# Reading a nanobody interface on a NirD/YgiW/YdeI family protein

## The chemical problem

The target is a NirD/YgiW/YdeI family stress tolerance protein from Pseudomonadota, and the binder is a nanobody. The site poses a problem of mixed chemistry: acidic and basic side chains sit close together, with small greasy patches and exposed backbone between them. A binder has to match charges, cover the patches and reach the backbone all at once.

Everything called a binding effect here, like every structure, is computed and not measured in a laboratory.

Target sequence: MKQILAGAALTLIASGAIAAEPAGGFRGPDSLRLVTVAEAGQLGDDTAVKLQGHIVKALGDEKYEFRDETGTITVEIEREKWNGVEATPDTLVEIQGEIDKDWYRSGVEVEVDGVRLVQ

Starting nanobody, the first reference: QVQLVESGGGLVQAGGSLRLSCAASGFTISDATPHWYRQAPGKEREWVAAITAKRGTTHYADSVKGRFTISRDNAKNTVYLQMNSLKPEDTAVYYCNVKLFLSRTDILEYWGQGTQVTVSS

Folding the sequences together gives this model.
């Protein structure tokens, strides 16, 4: 049984900079820290980050398994945050967003504000 | 059949050094991505370091960067963590963890039993 990755993405919204920008169409360079999946797991809640890797599995409820060379992490990507990107498990992407930790679950997730292809 | 066995823990004075070993059996360590984690009493397990398959690129938690070095010896099927300039805050049980990527969508994960490191002030 094959899973088809949801690659449809809407307008990228830059986030995680100073005072989180909840709306607005800024797209461009940022100073977000590029981290590995393993490094993301040690960061505090709401830390703004970028990761490069592959979206390898849909988990339902707009959640996906994201993988890089160090491991896997759950990411949440709302339909509009895909920014028109179509991805398969073979597609290298960069995601940007914020670390999401909650008291009721183990593990760290990333709330994704945007997806782009890595060239 | 797969086993990870840590060794090398112990009591050490602050400022000292210790080398942890993680001997792997049942798979080839160079095909996997080893990690070290640690857990202090009453705290969540935290990631410490990783070394990637093949190229051997190393990654470190901010709290240990510059003091700890992860390495591997493929001939001995063993992963190491060299810990220098140890601090009381490094006191924890250290766990070897290995991620084996079978495919782009399948990963196996193995844990060792842990080895205690105690750093006295």
């Amino acid at each position: 049984m094959k899973q088809i990755l949801a690659g449809a993405a809407l307008t990228l919204i830059a986030s995680g900079a100073i005072a989180a920008e909840p709306a607005g169409g800024f797209r461009g360079p940022d100073s977000l820290r590029l981290v590995t999946v393993a490094e993301a797991g040690q960061l505090g809640d709401d830390t703004a980050v970028k990761l490069q890797g592959h979206i390898v599995k849909a988990l339902g409820d707009e959640k996906y398994e994201f993988r890089d060379e160090t491991g896997t992490i759950t990411v949440e990507i709302e339909r509009e945050k895909w920014n028109g990107v179509e991805a398969t498990p073979d597609t290298l992407v960069e995601i940007q967003g914020e670390i999401d930790k909650d008291w009721y679950r183990s593990g760290v997730e990333v709330e994704v504000d945007g997806v782009r292809l890595v060239q | 059949q797969v086993q990870l066995v840590e060794s090398g823990g112990g009591l050490v004075q602050a400022g000292g050094s210790l080398r942890l070993s993680c001997a792997a059996s049942g798979f080839t360590i160079s095909d996997a991505t080893p990690h070290w984690y640690r857990q202090a009493p009453g705290k969540e397990r935290e990631w410490v370091a990783a070394i990637t398959a093949k190229r051997g690129t190393t990654h470190y938690a901010d709290s240990v960067k510059g003091r700890f070095t992860i390495s591997r010896d493929n001939a001995k099927n063993t992963v190491y963590l060299q810990m220098n300039s140890l601090k009381p805050e490094d006191t924890a049980v250290y766990y070897c963890n290995v991620k084996l990527f079978l495919s782009r969508t399948d990963i196996l994960e193995y844990w060792g039993q842990g080895t205690q490191v105690t750093v006295s002030s």

Residues are numbered sequentially along each chain. On the target, E39, E69, D68 and D90 are acidic, R33 and R67 are basic, and A38, V56 and P89 offer greasy surface. In the starting model, binder T33 and H35 (CDR1) hydrogen-bond through their side chains to the backbone of target E69 and T70. Binder W47 covers target A38 and E39, and binder D62 forms a salt bridge with target R33. CDR3 supplies F101, S103 and R104, which gather around target R67, G71, P89 and D90.

Each candidate below changes the current reference, and replaces it only if it is predicted to bind better.

## CDR3 beside target R67

Problem: Binder D106 sits late in CDR3. Would the D106E variant hurt the binder's grip on the target?

Solution: No, it is predicted to improve it, and D106E joins the reference. Both residues are acidic, and both make only slight contact with target R67. Glutamate is longer, which may help it near that positive charge, but the contacts hardly change and don't settle the matter.

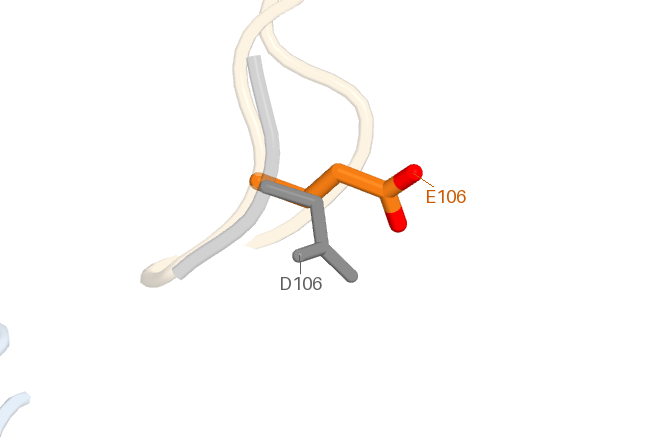
Close-up of D106E, with the old side chain in gray and the new one in orange; no target residue is close enough to be drawn in blue. Here and below, any dashes link polar atoms that lie close in one sampled model; only those that persist from model to model count as bonds in the text.

Problem: Binder S103 hydrogen-bonds to target R67 through its own backbone. Is S103I a neutral change as far as binding goes?

Solution: No, it's predicted to be detrimental, by a large margin, and the reference stays. The model no longer settles on a trustworthy bound arrangement, so no new contacts can be read. Isoleucine is bulkier and greasier than serine, and its size may be what this spot resists.

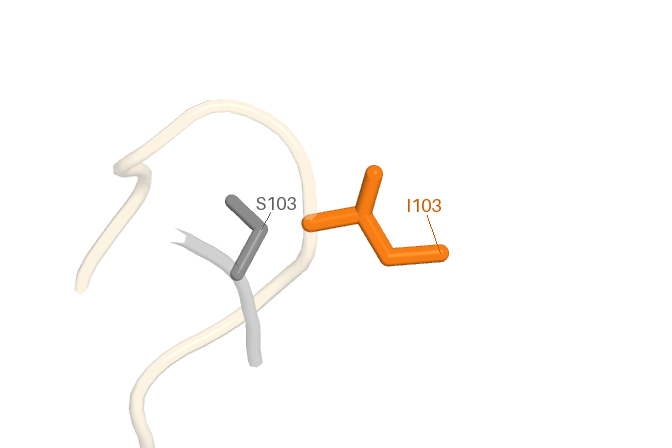
Close-up of S103I, with no target residue close enough to be drawn.

Problem: Binder I107 rests against target R67 and T72. What's I107D likely to do to binding?

Solution: Likely nothing, by prediction, so the reference is kept. Aspartate touches the same two target residues only lightly. Swapping a greasy side chain for a charged one costs nothing visible, which suggests that this contact carries little weight.

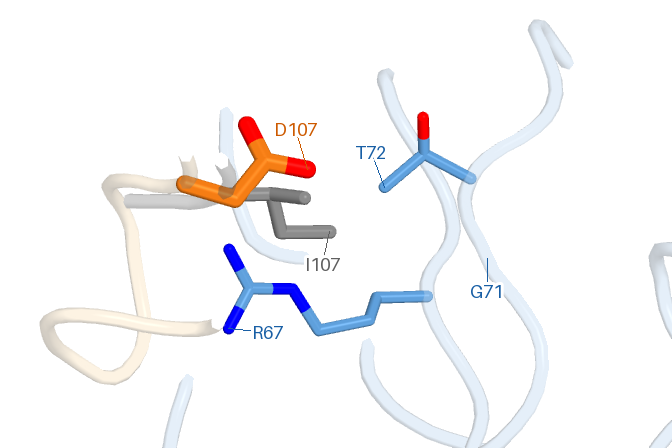
Close-up of I107D, with target R67, G71 and T72 drawn.

Problem: Back at binder S103, valine is smaller than isoleucine but still larger than serine. Would the S103V variant hurt the binder's grip on the target?

Solution: Yes, it is predicted to weaken binding severely, and the reference is unchanged. The serine's backbone bond to target R67 can't be traced in the variant, because the predicted complex is too uncertain. Extra bulk is again a possible reason.

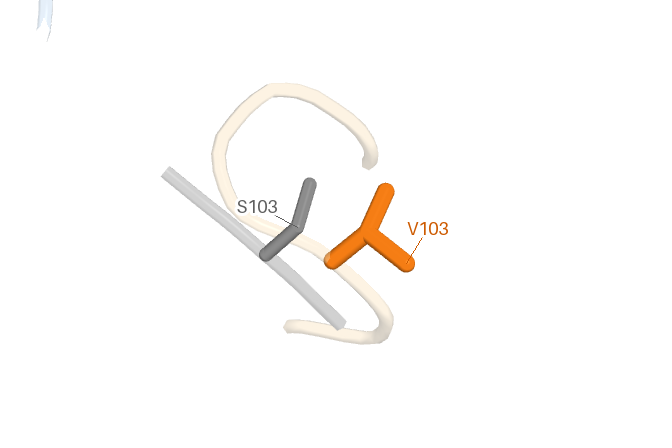
Close-up of S103V, with no target residue close enough to be drawn.

## CDR2 and CDR3 around target T36, E39 and E69

Problem: In the reference, binder H59 (CDR2) lies against target T36 and E39, and its side chain hydrogen-bonds to E39. Is H59N a neutral change as far as binding goes?

Solution: No, it's predicted to be strongly detrimental, and H59 stays. The variant gives no dependable complex. Asparagine is polar enough to hydrogen-bond, but it is smaller and lacks histidine's aromatic ring, so poorer cover over T36 and E39 is a plausible cause.

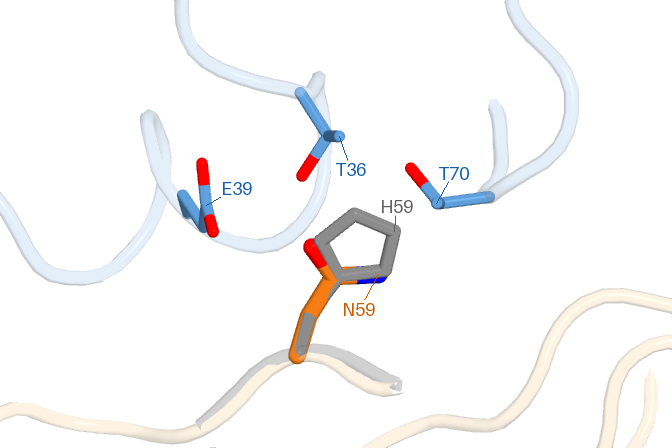
Close-up of H59N laid onto the earlier design's pose, with target T36, E39 and T70 drawn.

Problem: Binder F101 (CDR3) spreads over target R67, E69 and G71. What's F101N likely to do to binding?

Solution: Likely diminish it, and the predicted loss is large, so F101 remains in the reference. No reliable placement on the target survives. Asparagine is small and polar where phenylalanine is broad and aromatic, so the loss of that greasy cover probably matters.

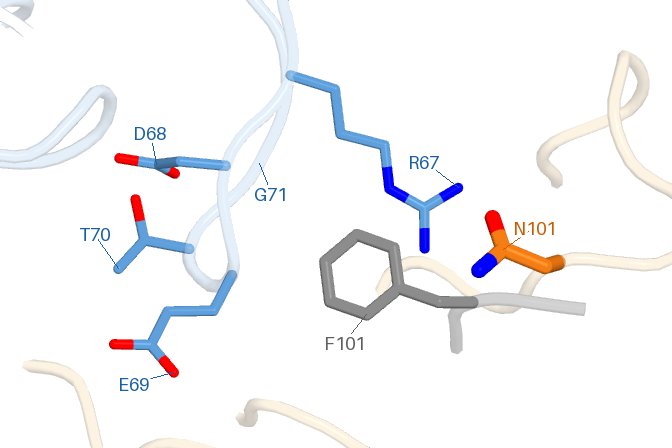
Close-up of F101N laid onto the earlier design's pose, with target R67, D68, E69, T70 and G71 drawn.

Problem: Tyrosine at binder position 103 brings a hydroxyl, as serine does, but on a large aromatic ring. Would the S103Y variant hurt the binder's grip on the target?

Solution: Yes, it is predicted to weaken binding greatly, and serine is retained. The bound arrangement again becomes too uncertain to read. Keeping a hydroxyl doesn't rescue the variant, which fits the idea that size is the difficulty here.

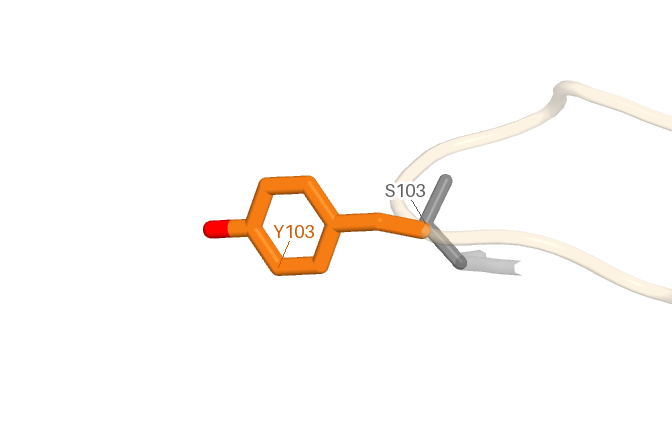
Close-up of S103Y laid onto the earlier design's pose, with no target residue close enough to be drawn.

Problem: Binder T52 (CDR2) nestles against target E69. Is T52S a neutral change as far as binding goes?

Solution: No, it's predicted to be detrimental, and heavily so, leaving the reference as it was. The model loses its confident complex. Serine keeps the hydroxyl but drops a methyl group, so it has less surface to set against E69. That is a small change for so large an effect, and the explanation is tentative.

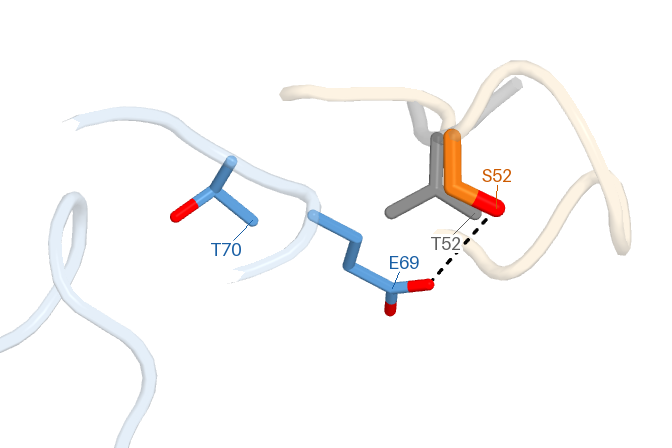
Close-up of T52S, with target E69 and T70 drawn.

## CDR1 and the tip of CDR3

Problem: Binder P34 sits in CDR1 between T33 and H35, but has no lasting contact with the target itself. What's P34S likely to do to binding?

Solution: Likely enhance it, by prediction, and P34S joins D106E in the reference. Serine at this position has no lasting target contact either. The contacts therefore don't explain the gain.

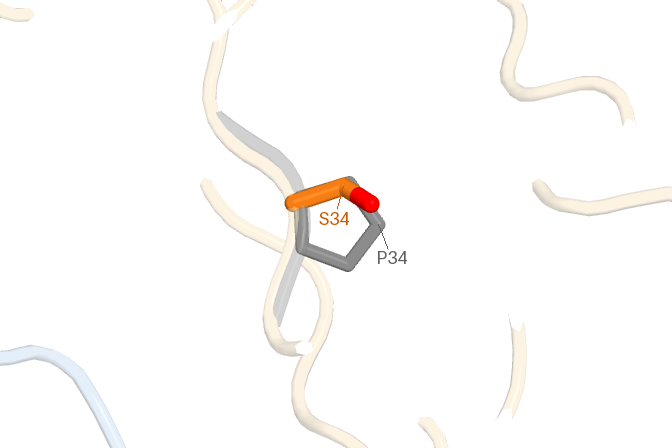
Close-up of P34S, with no target residue close enough to be drawn.

Problem: Binder R104 (CDR3) is the busiest residue in the loop. Its side chain reaches target H54, V56, P89 and D90, and its backbone bonds to R67. Would the R104P variant hurt the binder's grip on the target?

Solution: Yes, it is predicted to weaken binding, and arginine stays. Proline keeps only the backbone bond to target R67. The salt bridge with D90, the hydrogen bonds to H54 and the backbone of P89, and the packing all vanish. Proline has no charge to offer D90, which likely accounts for part of the loss.

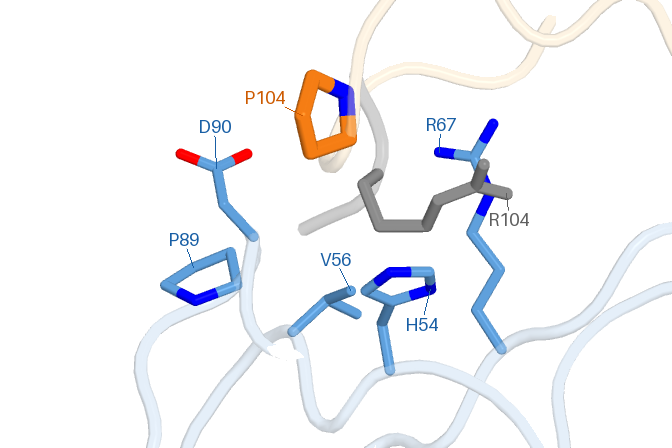
Close-up of R104P, with target H54, V56, R67, P89 and D90 drawn.

Problem: Binder L102 lies between F101 and S103 in CDR3 and makes no steady target contact. Is L102P a neutral change as far as binding goes?

Solution: No, it's predicted to be beneficial, and the reference now carries D106E, P34S and L102P. The proline doesn't touch the target steadily either, but nearby binder E106 gains a backbone hydrogen bond to target R67. That new bond may contribute to the gain.

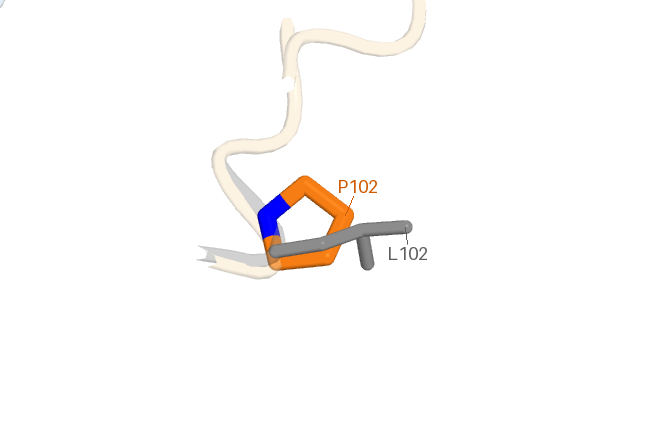
Close-up of L102P, with no target residue close enough to be drawn.

## The CDR2 edge and CDR3 revisited

Problem: Binder R55 (CDR2) grazes target E69. What's R55K likely to do to binding?

Solution: Likely nothing, by prediction, and the reference stands. Lysine loses the faint contact with E69, and binder R104 no longer packs on target V56. Both side chains are positive, and the original contact was slight, so a steady result is unsurprising.

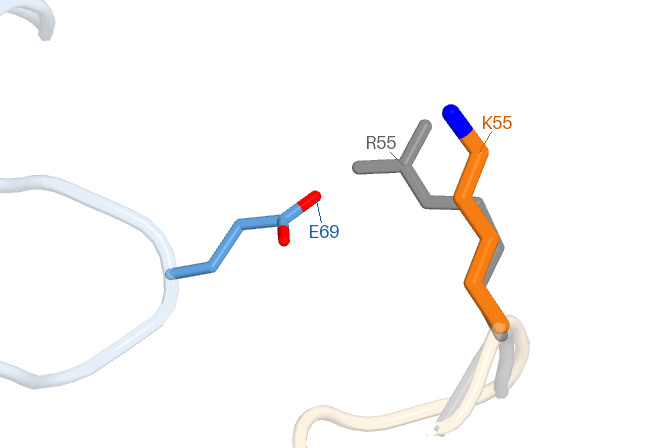
Close-up of R55K, with target E69 drawn.

Problem: The reference has changed since isoleucine was first placed at binder position 103. Would the S103I variant hurt the binder's grip on the target now?

Solution: Yes, it is predicted to weaken binding, though less drastically than before, and serine stays. This time the complex can be read: isoleucine keeps the backbone bond to target R67, and binder R104 even gains packing on D90. The listed contacts don't explain the loss, though the larger side chain remains a suspect.

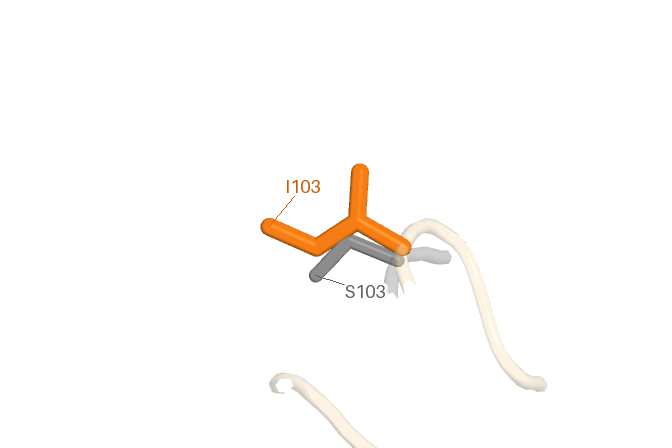
Close-up of S103I in the updated reference, with no target residue close enough to be drawn.

Problem: Binder E106 now bonds to target R67 through its backbone. Is E106D, which restores the original aspartate, a neutral change as far as binding goes?

Solution: Yes, it is predicted to be neutral, and the reference keeps glutamate. Aspartate has the same charge and preserves the backbone bond, although binder R104 loses its packing on target H54 and V56. The advantage glutamate showed earlier may therefore depend on the rest of the loop.

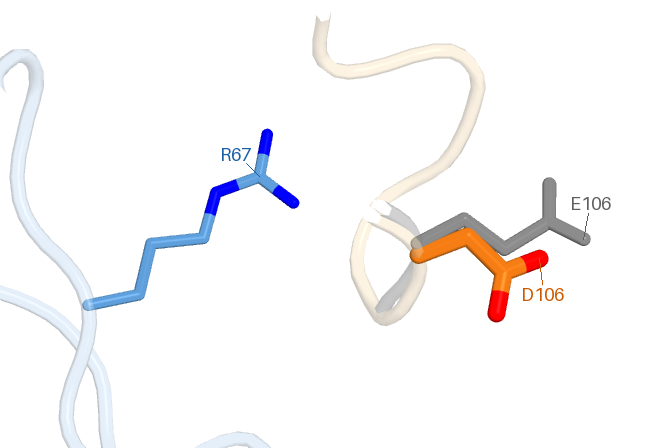
Close-up of E106D, with target R67 drawn.

Problem: Binder I107 brushes target G71 and T72. What's I107L likely to do to binding?

Solution: Likely nothing, by prediction, so isoleucine remains. Leucine is equally greasy and similar in size, and touches R67, G71 and T72 just as lightly. Binder R104 loses its packing on target V56 without a visible penalty.

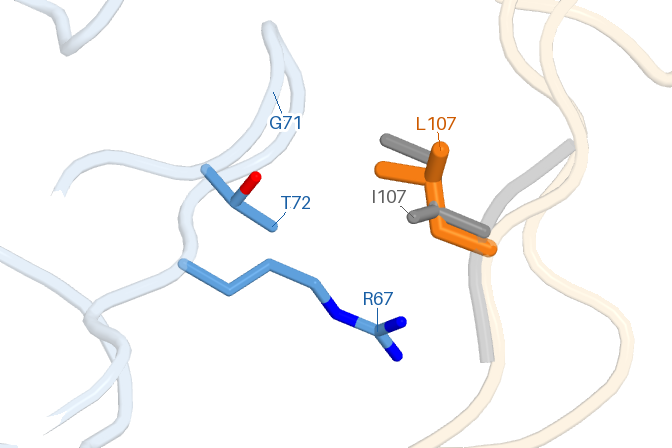
Close-up of I107L, with target R67, G71 and T72 drawn.

Problem: Histidine at binder position 104 is still polar, but shorter than arginine and less reliably charged. Would the R104H variant hurt the binder's grip on the target?

Solution: Yes, it is predicted to weaken binding, and arginine is kept. Histidine holds the backbone bond to target R67 and hydrogen-bonds to D90, but gives up the salt bridge there and the packing on H54, V56 and P89. A shorter side chain with a weaker charge probably can't replace all of that.

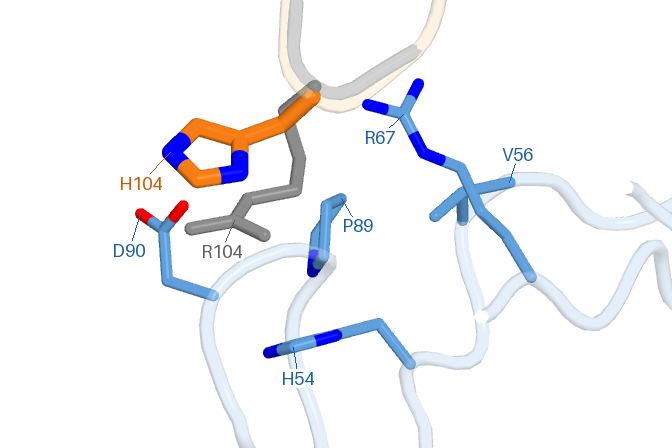
Close-up of R104H, with target H54, V56, R67, P89 and D90 drawn.

Problem: Arginine at binder position 52 would place a positive charge near target E69. Is T52R a neutral change as far as binding goes?

Solution: No, it's predicted to be detrimental, by a wide margin, and the reference keeps threonine. No credible complex emerges. Opposite charges should attract, so charge alone doesn't decide this position, and arginine's much greater size may be the obstacle.

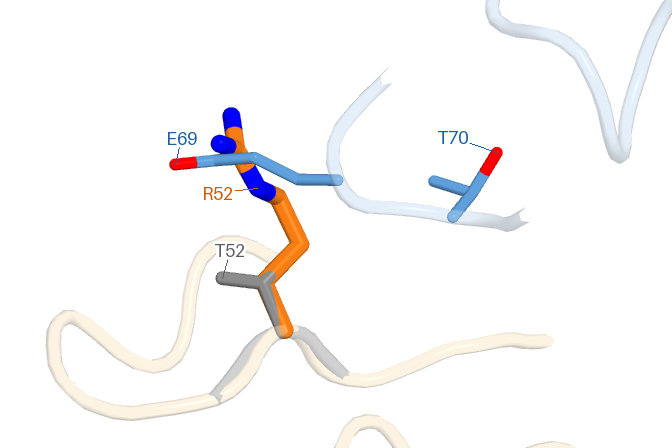
Close-up of T52R laid onto the earlier design's pose, with target E69 and T70 drawn.

## What this target wants from a binder

The best design overall is the last reference, with D106E, P34S and L102P. It is predicted to bind far better than the starting nanobody, though confidence in its modelled interface is only moderate.

Final design: QVQLVESGGGLVQAGGSLRLSCAASGFTISDATSHWYRQAPGKEREWVAAITAKRGTTHYADSVKGRFTISRDNAKNTVYLQMNSLKPEDTAVYYCNVKLFPSRTEILEYWGQGTQVTVSS

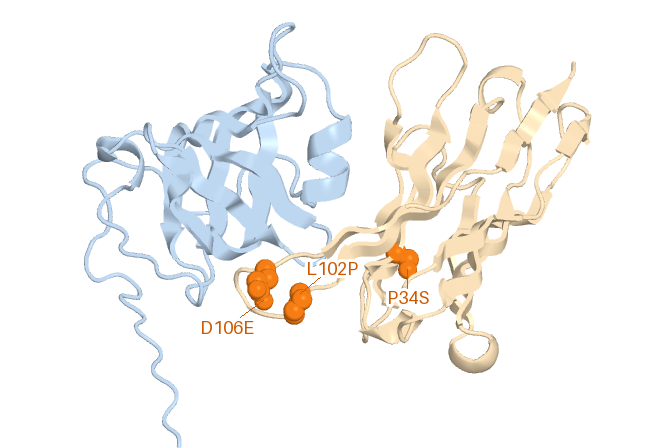
The whole final complex, with the target in pale blue, the binder in pale orange and the side chains that differ from the start as orange spheres.

The predictions favor keeping a long, positively charged side chain at binder position 104, where arginine pairs with target D90 and covers H54, V56 and P89. Proline and histidine both fall short there, even though both keep the backbone bond to R67. They also favor a broad aromatic at 101, over target R67 and E69, and histidine at 59, near T36, though only asparagine was tried at either position.

Two positions appear to need a close fit. At 103, serine outperforms isoleucine, valine and tyrosine, so larger side chains are best avoided. At 52, threonine outperforms both the smaller serine and the much larger arginine, so a modest size looks best beside target E69.

Other positions are more forgiving. Position 107 accepts aspartate or leucine, and 55 accepts lysine, with no predicted change. At 106 an acid works, but the preference for glutamate shows in one reference and disappears in a later one. P34S and L102P are predicted to help without touching the target steadily, a reminder that residues beside the contacts deserve testing too.

Binder T33, H35, W47, D62 and K99 also make contacts in the final model, but none of them was varied, so their importance is inferred from the structure alone. Binder K65 sits near target R33 with the same charge, and whether a neutral or acidic residue would suit that spot better remains an open question.